The target is a protein containing a NikR transcription factor nickel-binding C-terminal domain, from a Candidatus Lokiarchaeota archaeon. Its sequence, which may cover only one domain, is: MTAEEVEDAASYEISNNLVPVSKKILGNMIIVAPQENGVLKKLNKIETEFKQQIISKNQMYNPKSISIFLVFEGSIQELQEIVVEINSIKEIKNFRYLIIN

The starting binder is an antibody Fv with these heavy and light chains: VH: QVQLVQSGAEVKKPGASVKVSCKASGYTFTSLYAHWVRQAPGQGLEWMGTINLYNGNTNYAQKFQGRVSMTRDTSTSTVYMELSSLRYEDTAVYYCARNRDSSAGISRRKAVSALAYWGQGTLVTVSS VL: QSVLTQPASVSGSPGQSITISCTGTSSDIGLLDYLSWYQQHPGKAPKLMIYEATKRPSGVSSRFSGSKSGNTASLTISGLQAEDEADYYCFSYLIVMPGVFGGGTKLTVL

Folding the sequences together gives this model.
Amino acid sequence: MTAEEVEDAASYEISNNLVPVSKKILGNMIIVAPQENGVLKKLNKIETEFKQQIISKNQMYNPKSISIFLVFEGSIQELQEIVVEINSIKEIKNFRYLIIN
Amino acid sequence: QVQLVQSGAEVKKPGASVKVSCKASGYTFTSLYAHWVRQAPGQGLEWMGTINLYNGNTNYAQKFQGRVSMTRDTSTSTVYMELSSLRYEDTAVYYCARNRDSSAGISRRKAVSALAYWGQGTLVTVSS
Amino acid sequence: QSVLTQPASVSGSPGQSITISCTGTSSDIGLLDYLSWYQQHPGKAPKLMIYEATKRPSGVSSRFSGSKSGNTASLTISGLQAEDEADYYCFSYLIVMPGVFGGGTKLTVL
Repeated sequence: MTAEEVEDAASYEISNNLVPVSKKILGNMIIVAPQENGVLKKLNKIETEFKQQIISKNQMYNPKSISIFLVFEGSIQELQEIVVEINSIKEIKNFRYLIIN
Repeated sequence: QVQLVQSGAEVKKPGASVKVSCKASGYTFTSLYAHWVRQAPGQGLEWMGTINLYNGNTNYAQKFQGRVSMTRDTSTSTVYMELSSLRYEDTAVYYCARNRDSSAGISRRKAVSALAYWGQGTLVTVSS
Repeated sequence: QSVLTQPASVSGSPGQSITISCTGTSSDIGLLDYLSWYQQHPGKAPKLMIYEATKRPSGVSSRFSGSKSGNTASLTISGLQAEDEADYYCFSYLIVMPGVFGGGTKLTVL
């Protein structure tokens, strides 16, 4: 890391108090959905669109449902986008997320 | 055309609670969120929180955490806001609002941020 | 918490153009795509005038326009008319953040 790169990072975090401390948002997401082809296709489309921001995914199968745990990293705009898309799936049984940074 | 009709004015004593309703009517109502916004006499608009109409998840302004509860009844197309432990400064007009309808791909992602439909407002007066 | 700063009042004469500013913090620069403007006449509910900082809903006069530059959004009213006398609010909301209204701007038409 060059001195300029260190200075830029510090400047970004400190400058005028109005700039975010971090450029990226790190969040945990939990999705509980029925194991239905239509729902799974919608979820797969979302996951493909945001594949660069989804830095880890784990899932667990229950008899009639799937639980998906995502670690998301991206801009606040990208977080808004994925959250809106997931919330637009009426069949989702539960969706919760937490910004951790 | 979508209409949001709110319950009537209320007079409450300090320490009481108030529950305001907001019923939506119209043929197709696809807004994802309902918002509650209040306006004290002579003051500006103050955002109180949201409720997701599909799953019931809420997000409240920090100022109201612990005192506000938002719920919905999907069978009647009605949302509710309950504010407890009322104080004199809670005297205000309380508005419900709903976001723009948009099912068009990416534009949906920003449409949730604009309050296209508003109720007529409900005056809540807190007095002894 | 984010803060949106508006002038307390602006005035203009019929036929003039006026501009109302809404300034966020520097951390809000990317958030102006989620900003909207509302007009409120006394005793009435607010009415959406501009969404996504620059877009006008159907039924809103083309005399109303929105713009953004840096961390400032602006509402411009051209051809000012008496009925434009009202309070104007900017609003920023992403579902992952608390919503924030500006303090409001009273427009007086002289």

The site centers on a helical stretch of the target from Ile76 to Ser88, which mixes hydrophobic, amide and acidic side chains. It also takes in Glu49, strand residues Phe95 and Tyr97, and loop residues Pro20 and Lys90. Below, binder residues are marked heavy or light and numbered sequentially along each chain, and unmarked residues are the target's. All structures and binding effects here are computed, not measured in a laboratory.

Heavy Ser113, in CDR-H3, only grazes Gln80 in the starting design. Does heavy S113Y do anything to predicted binding?

Result: Yes, it is predicted to weaken it greatly. No reliable pose emerges, so the new contacts are unknown. A tyrosine ring may need more room than this spot offers.

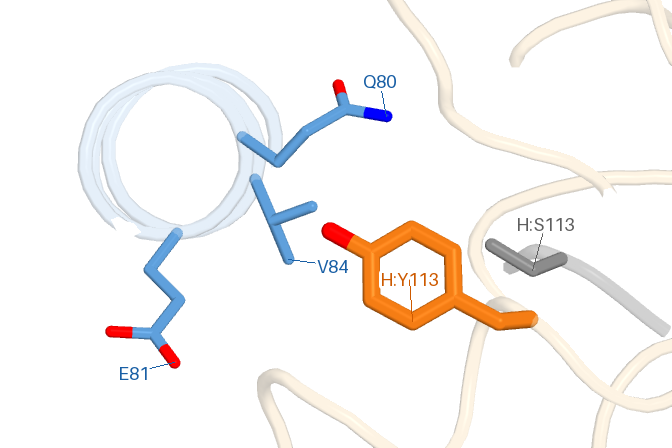
Heavy S113Y beside target Gln80, Glu81 and Val84, with the old side chain gray, the new one orange and the target's residues blue. Dashes in these pictures mark polar contacts in a single prediction; some don't hold up in repeat predictions, and the text doesn't count them.

Heavy Val112, in the same loop, rests against Val84. How does heavy V112A change modelled binding?

Result: It erodes modelled binding severely, and the binder's placement becomes uncertain. Alanine lacks valine's branching methyl groups and probably cannot preserve the hydrophobic fit against Val84.

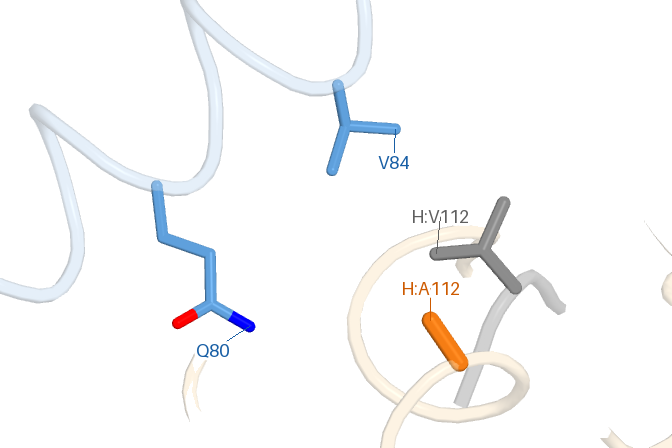
Heavy V112A with target Gln80 and Val84.

Heavy Arg109, also in CDR-H3, forms salt bridges with Glu49 and Glu85, lies against Glu81 and Glu85, and hydrogen-bonds to Gln80 through its backbone. Is heavy R109L expected to make a better or a worse binder?

Result: A much worse binder is expected, with no dependable pose. Leucine brings no positive charge to this cluster of glutamates, which is the likely cost.

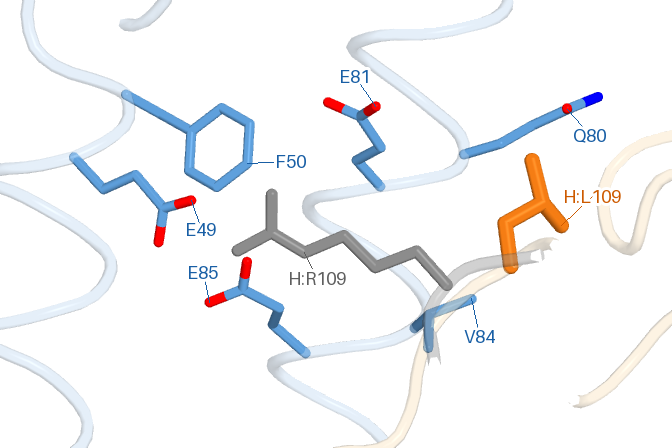
Heavy R109L among target Glu49, Gln80, Glu81, Val84 and Glu85.

Can heavy R109M, which puts methionine in place of that same salt-bridging arginine, out-bind the running best in prediction?

Result: No, it is predicted to fall short, and its pose is also unresolved. Methionine resembles arginine's long, flexible stem, which may explain a milder loss than with leucine, but it cannot form salt bridges. The starting design remains the running best.

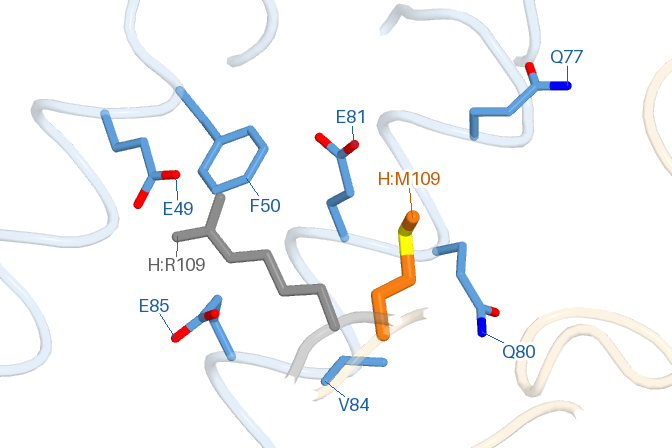
Heavy R109M among target Glu49, Gln80, Glu81, Val84 and Glu85.

Light Gly30, in CDR-L1, makes a backbone hydrogen bond to Gln77. Is light G30V predicted to be affinity-enhancing, affinity-reducing or neutral?

Result: Affinity-enhancing, in prediction, and it becomes the running best. Light Val30 has no lasting contact with the target, while heavy Leu32 moves its packing from Asn87 to Ser88. These contacts do not explain the gain, though valine may usefully restrict a loop that glycine leaves flexible.

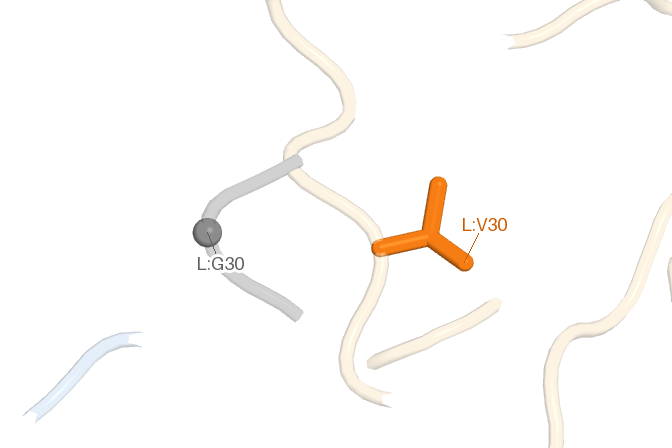
Light G30V, with the old binder laid onto the new pose and no target residue near enough to draw.

With light G30V in place, heavy Ser113 still just brushes Gln80. Does heavy S113D affect computed binding at all?

Result: Yes, computed binding weakens sharply, and no trustworthy pose is found. Aspartate brings negative charge toward an acidic helix. Since neutral tyrosine also fares badly, the position may more generally need something small and uncharged.

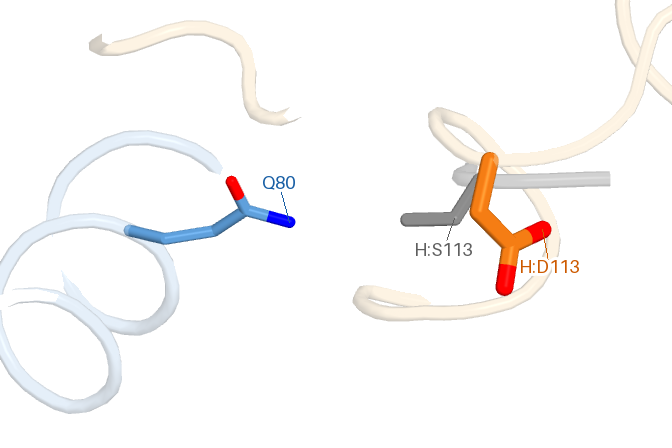
Heavy S113D beside target Gln80.

Heavy Asn52, in CDR-H2, hydrogen-bonds to Asn87, and light Leu94, in CDR-L3, leans on Gln80. What does heavy N52R + light L94Y do to predicted binding?

Result: It erodes predicted binding heavily and leaves the pose in doubt. Both replacements are larger and could crowd the helix, but neither is tested alone, so the loss cannot be assigned to one.

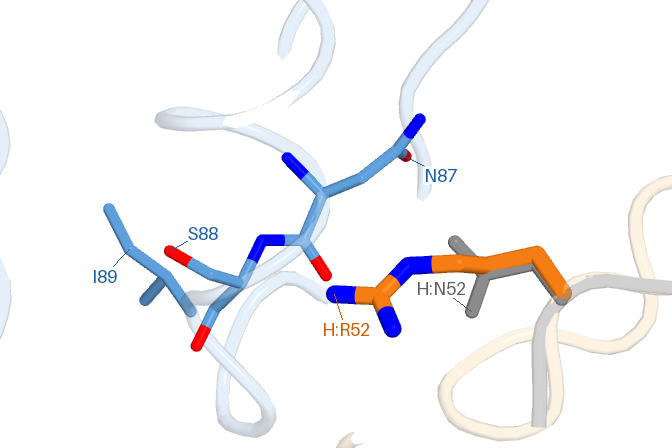
Heavy N52R near target Asn87, Ser88 and Ile89, with the variant laid onto the earlier design's pose.

Heavy Arg109 pairs with Glu49 and Glu85 and also contacts Gln80, Glu81 and Val84, while light Tyr34, in CDR-L1, lies against Gln80. Should we expect a better or a worse binder from heavy R109E + light Y34L?

Result: A far worse binder is expected, again without a credible pose. A glutamate among the target's glutamates is likely to be repelled, in keeping with the earlier losses at this position. Removing the light chain's aromatic ring may add to the cost, but its share is unknown.

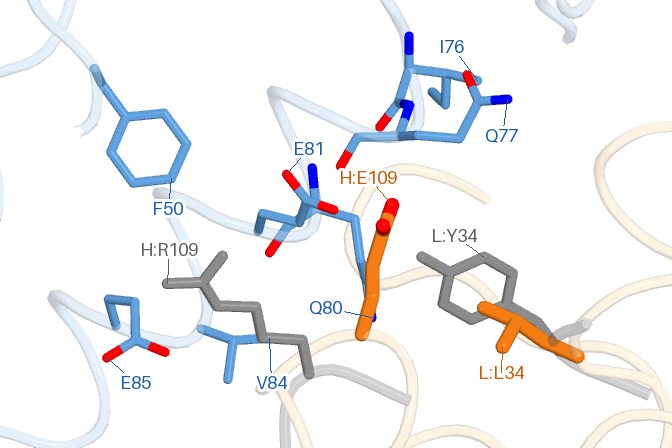
Heavy R109E + light Y34L near target Gln77, Gln80, Glu81, Val84 and Glu85, with the variant laid onto the earlier design's pose.

Heavy Lys110, in CDR-H3, has no persistent target contact. Light Ile95, in CDR-L3, sits against Val83 and Val84 and makes a backbone hydrogen bond to Gln80. Can heavy K110R + light I95V out-bind the running best, as modelled?

Result: Yes, as modelled it can, and both substitutions join light G30V in the running best. Heavy Arg110 just reaches Gln77, and light Val95 keeps the contacts isoleucine made. Arginine's reach or valine's smaller bulk might help, but the contacts change little and neither substitution can be credited separately.

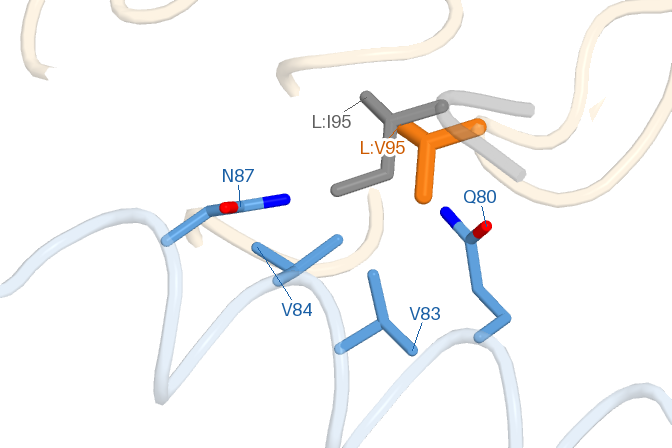
Light I95V with target Gln80, Val83, Val84 and Asn87.

Light Met97, in CDR-L3, rests on Ile76. Does light M97A class as enhancing, reducing or neutral for predicted affinity?

Result: Roughly neutral in prediction, so the running best keeps its methionine. Alanine loses touch with Ile76 and the pose shifts. The contact appears dispensable, perhaps because light Val96 also covers Ile76.

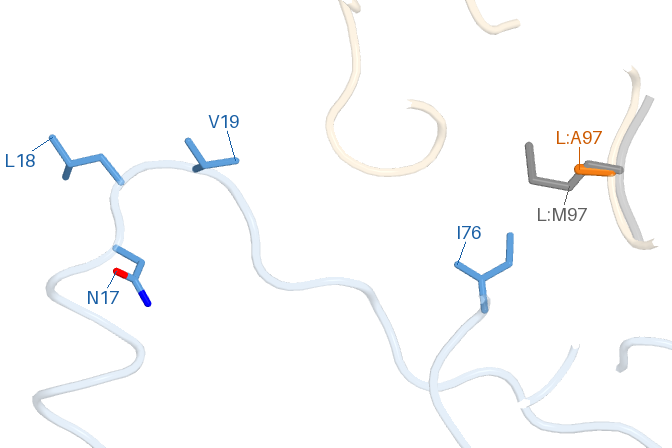
Light M97A with target Asn17, Leu18, Val19 and Ile76.

Heavy Leu32, in CDR-H1, packs against Asn87 in the running best. Does heavy L32P make any difference to modelled binding?

Result: Yes, it strengthens modelled binding and is carried forward. Proline itself only skims Asn87, but the pose shifts: heavy Tyr33 now packs against Asn87, while heavy Asn55 loses its hydrogen bond to that residue. Proline's constrained backbone may shape the loop so that the neighboring tyrosine sits better.

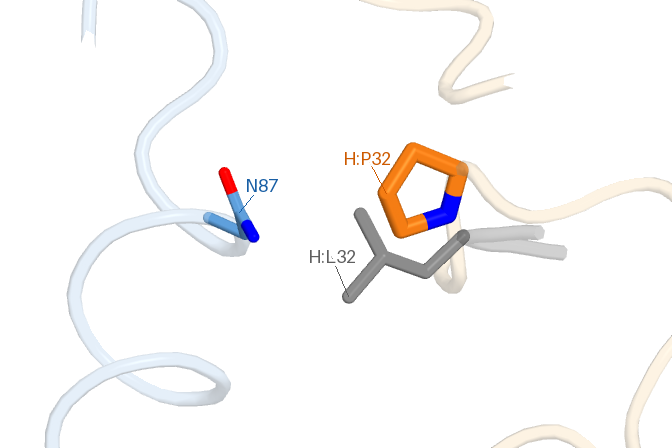
Heavy L32P beside target Asn87, with the old binder laid onto the new pose.

Light Leu94 still leans on Gln80. How does light L94P change expected binding?

Result: It erodes expected binding greatly. Proline hardly reaches Gln80, and in the shifted pose light Val95 loses its packing on Val83 and gains packing on Gln80. A new salt bridge from heavy Arg109 to Glu81 and a hydrogen bond from light Asp33 to Gln77 do not compensate. Proline probably fits poorly in a loop whose next residues meet the hydrophobic patch.

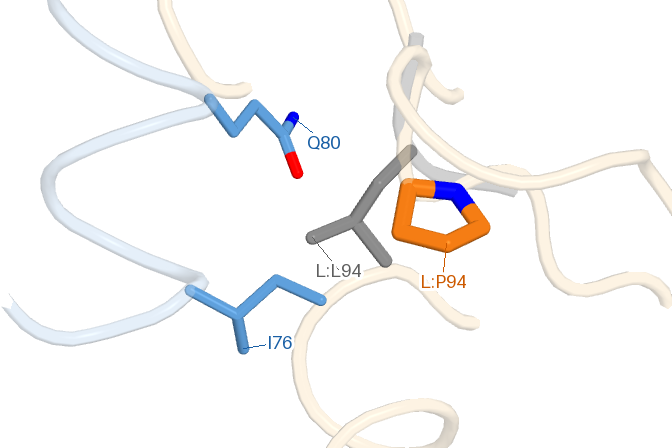
Light L94P with target Ile76 and Gln80.

Heavy Tyr54, in CDR-H2, lies against Ser88 and Lys90, while heavy Arg109 bridges to Glu49 and Glu85 and contacts Gln80, Glu81 and Val84. Does heavy Y54M + heavy R109S make the predicted binder better or worse?

Result: A worse binder is predicted. Heavy Met54 keeps the tyrosine's contacts. Heavy Ser109 retains the backbone bond to Gln80 and the packing on Glu81, but loses the salt bridges and the packing on Val84 and Glu85. As the pose shifts, heavy Tyr33 stops packing on Asn87, heavy Asn55 bonds to Asn87 again, and the light Val95 backbone bonds to Tyr97. The missing charge is the likeliest cause, although this pair does not isolate it.

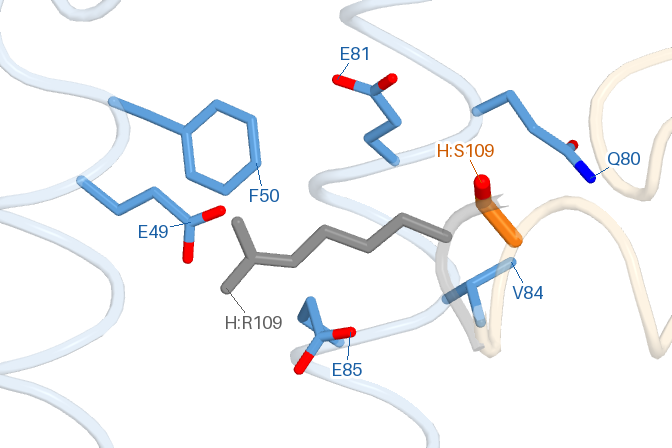
Heavy R109S among target Glu49, Gln80, Glu81, Val84 and Glu85.

Light Gly99, in CDR-L3, makes no regular contact with the target. Is light G99H predicted to out-bind the running best?

Result: No, it is predicted to fall far short. Histidine finds no stable partner either, and the pose moves. The light Val96 backbone gains a hydrogen bond to Gln80, but heavy Arg109 loses its own, heavy Asn57 loses its bond to the Phe95 backbone, and light Val95 leaves Val83. Glycine may permit a loop shape or close fit that a bulky side chain disrupts.

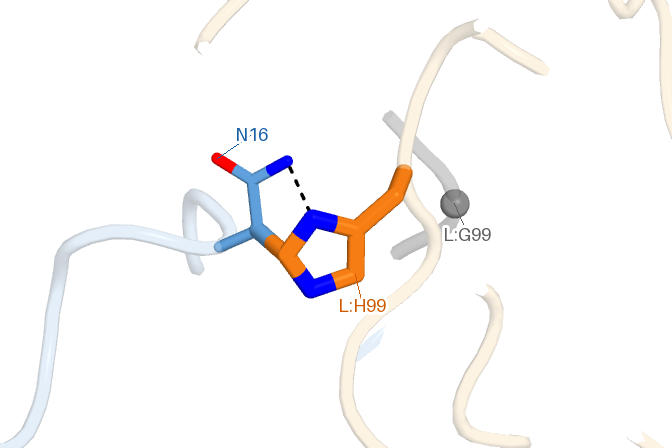
Light G99H near target Asn16.

Heavy Pro32 lightly touches Asn87. Does heavy P32S enhance predicted affinity, reduce it or leave it unchanged?

Result: It reduces predicted affinity, so proline stays. Serine makes no sustained contact, and the pose shifts. Heavy Asn55 regains its bond to Asn87, but heavy Asn52 loses its own, heavy Tyr33 stops packing there, and light Tyr34 comes away from Gln77. This supports the inference that proline helps by positioning its neighbors.

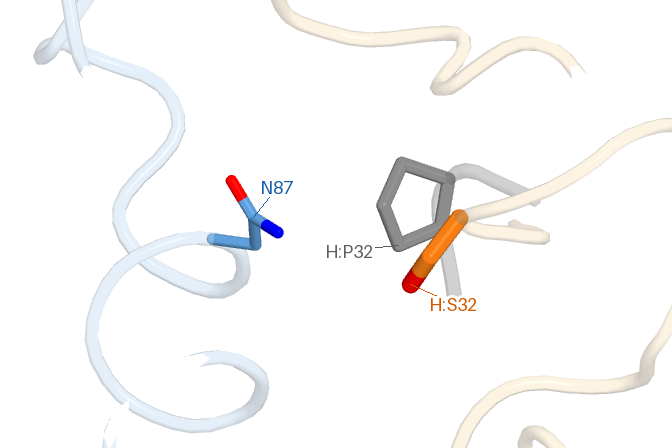
Heavy P32S beside target Asn87.

The overall best design carries heavy L32P + heavy K110R + light G30V + light I95V. It is predicted to bind far better than the start, and its interface is modelled with confidence. Its sequence is: VH: QVQLVQSGAEVKKPGASVKVSCKASGYTFTSPYAHWVRQAPGQGLEWMGTINLYNGNTNYAQKFQGRVSMTRDTSTSTVYMELSSLRYEDTAVYYCARNRDSSAGISRRRAVSALAYWGQGTLVTVSS VL: QSVLTQPASVSGSPGQSITISCTGTSSDIVLLDYLSWYQQHPGKAPKLMIYEATKRPSGVSSRFSGSKSGNTASLTISGLQAEDEADYYCFSYLVVMPGVFGGGTKLTVL

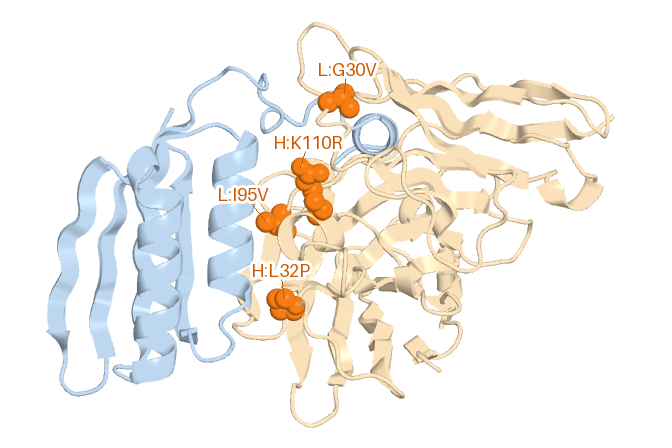
The whole final complex, with the target pale blue, the binder pale orange and the side chains that differ from the start as orange spheres.

So what does this target want from a binder? The predictions favor a long, positively charged side chain at heavy 109 to meet Glu49 and Glu85, with heavy Arg108 also pairing with Glu85. They favor compact, branched hydrophobic residues along the helix: heavy Val112 on Val84, light Val95 on Val83 and Val84, and light Val96 against Ile76, Leu79, Val83 and Tyr97. Light Leu94 and light Tyr34 cover Gln80. Hydrogen bonds come from heavy Tyr33 and heavy Asn52 to Asn87, and from heavy Asn57 to Arg96 and the Phe95 backbone, though several of these contacts are never tested individually.

Residues with little direct contact matter too. The predictions favor proline at heavy 32, valine at light 30, serine at heavy 113 and glycine at light 99, while light 97 tolerates alanine. They argue against neutral or acidic replacements for heavy Arg109, shrinking heavy Val112, bulk or negative charge at heavy 113, proline at light 94, histidine at light 99, and enlarging heavy 52 and light 94 together.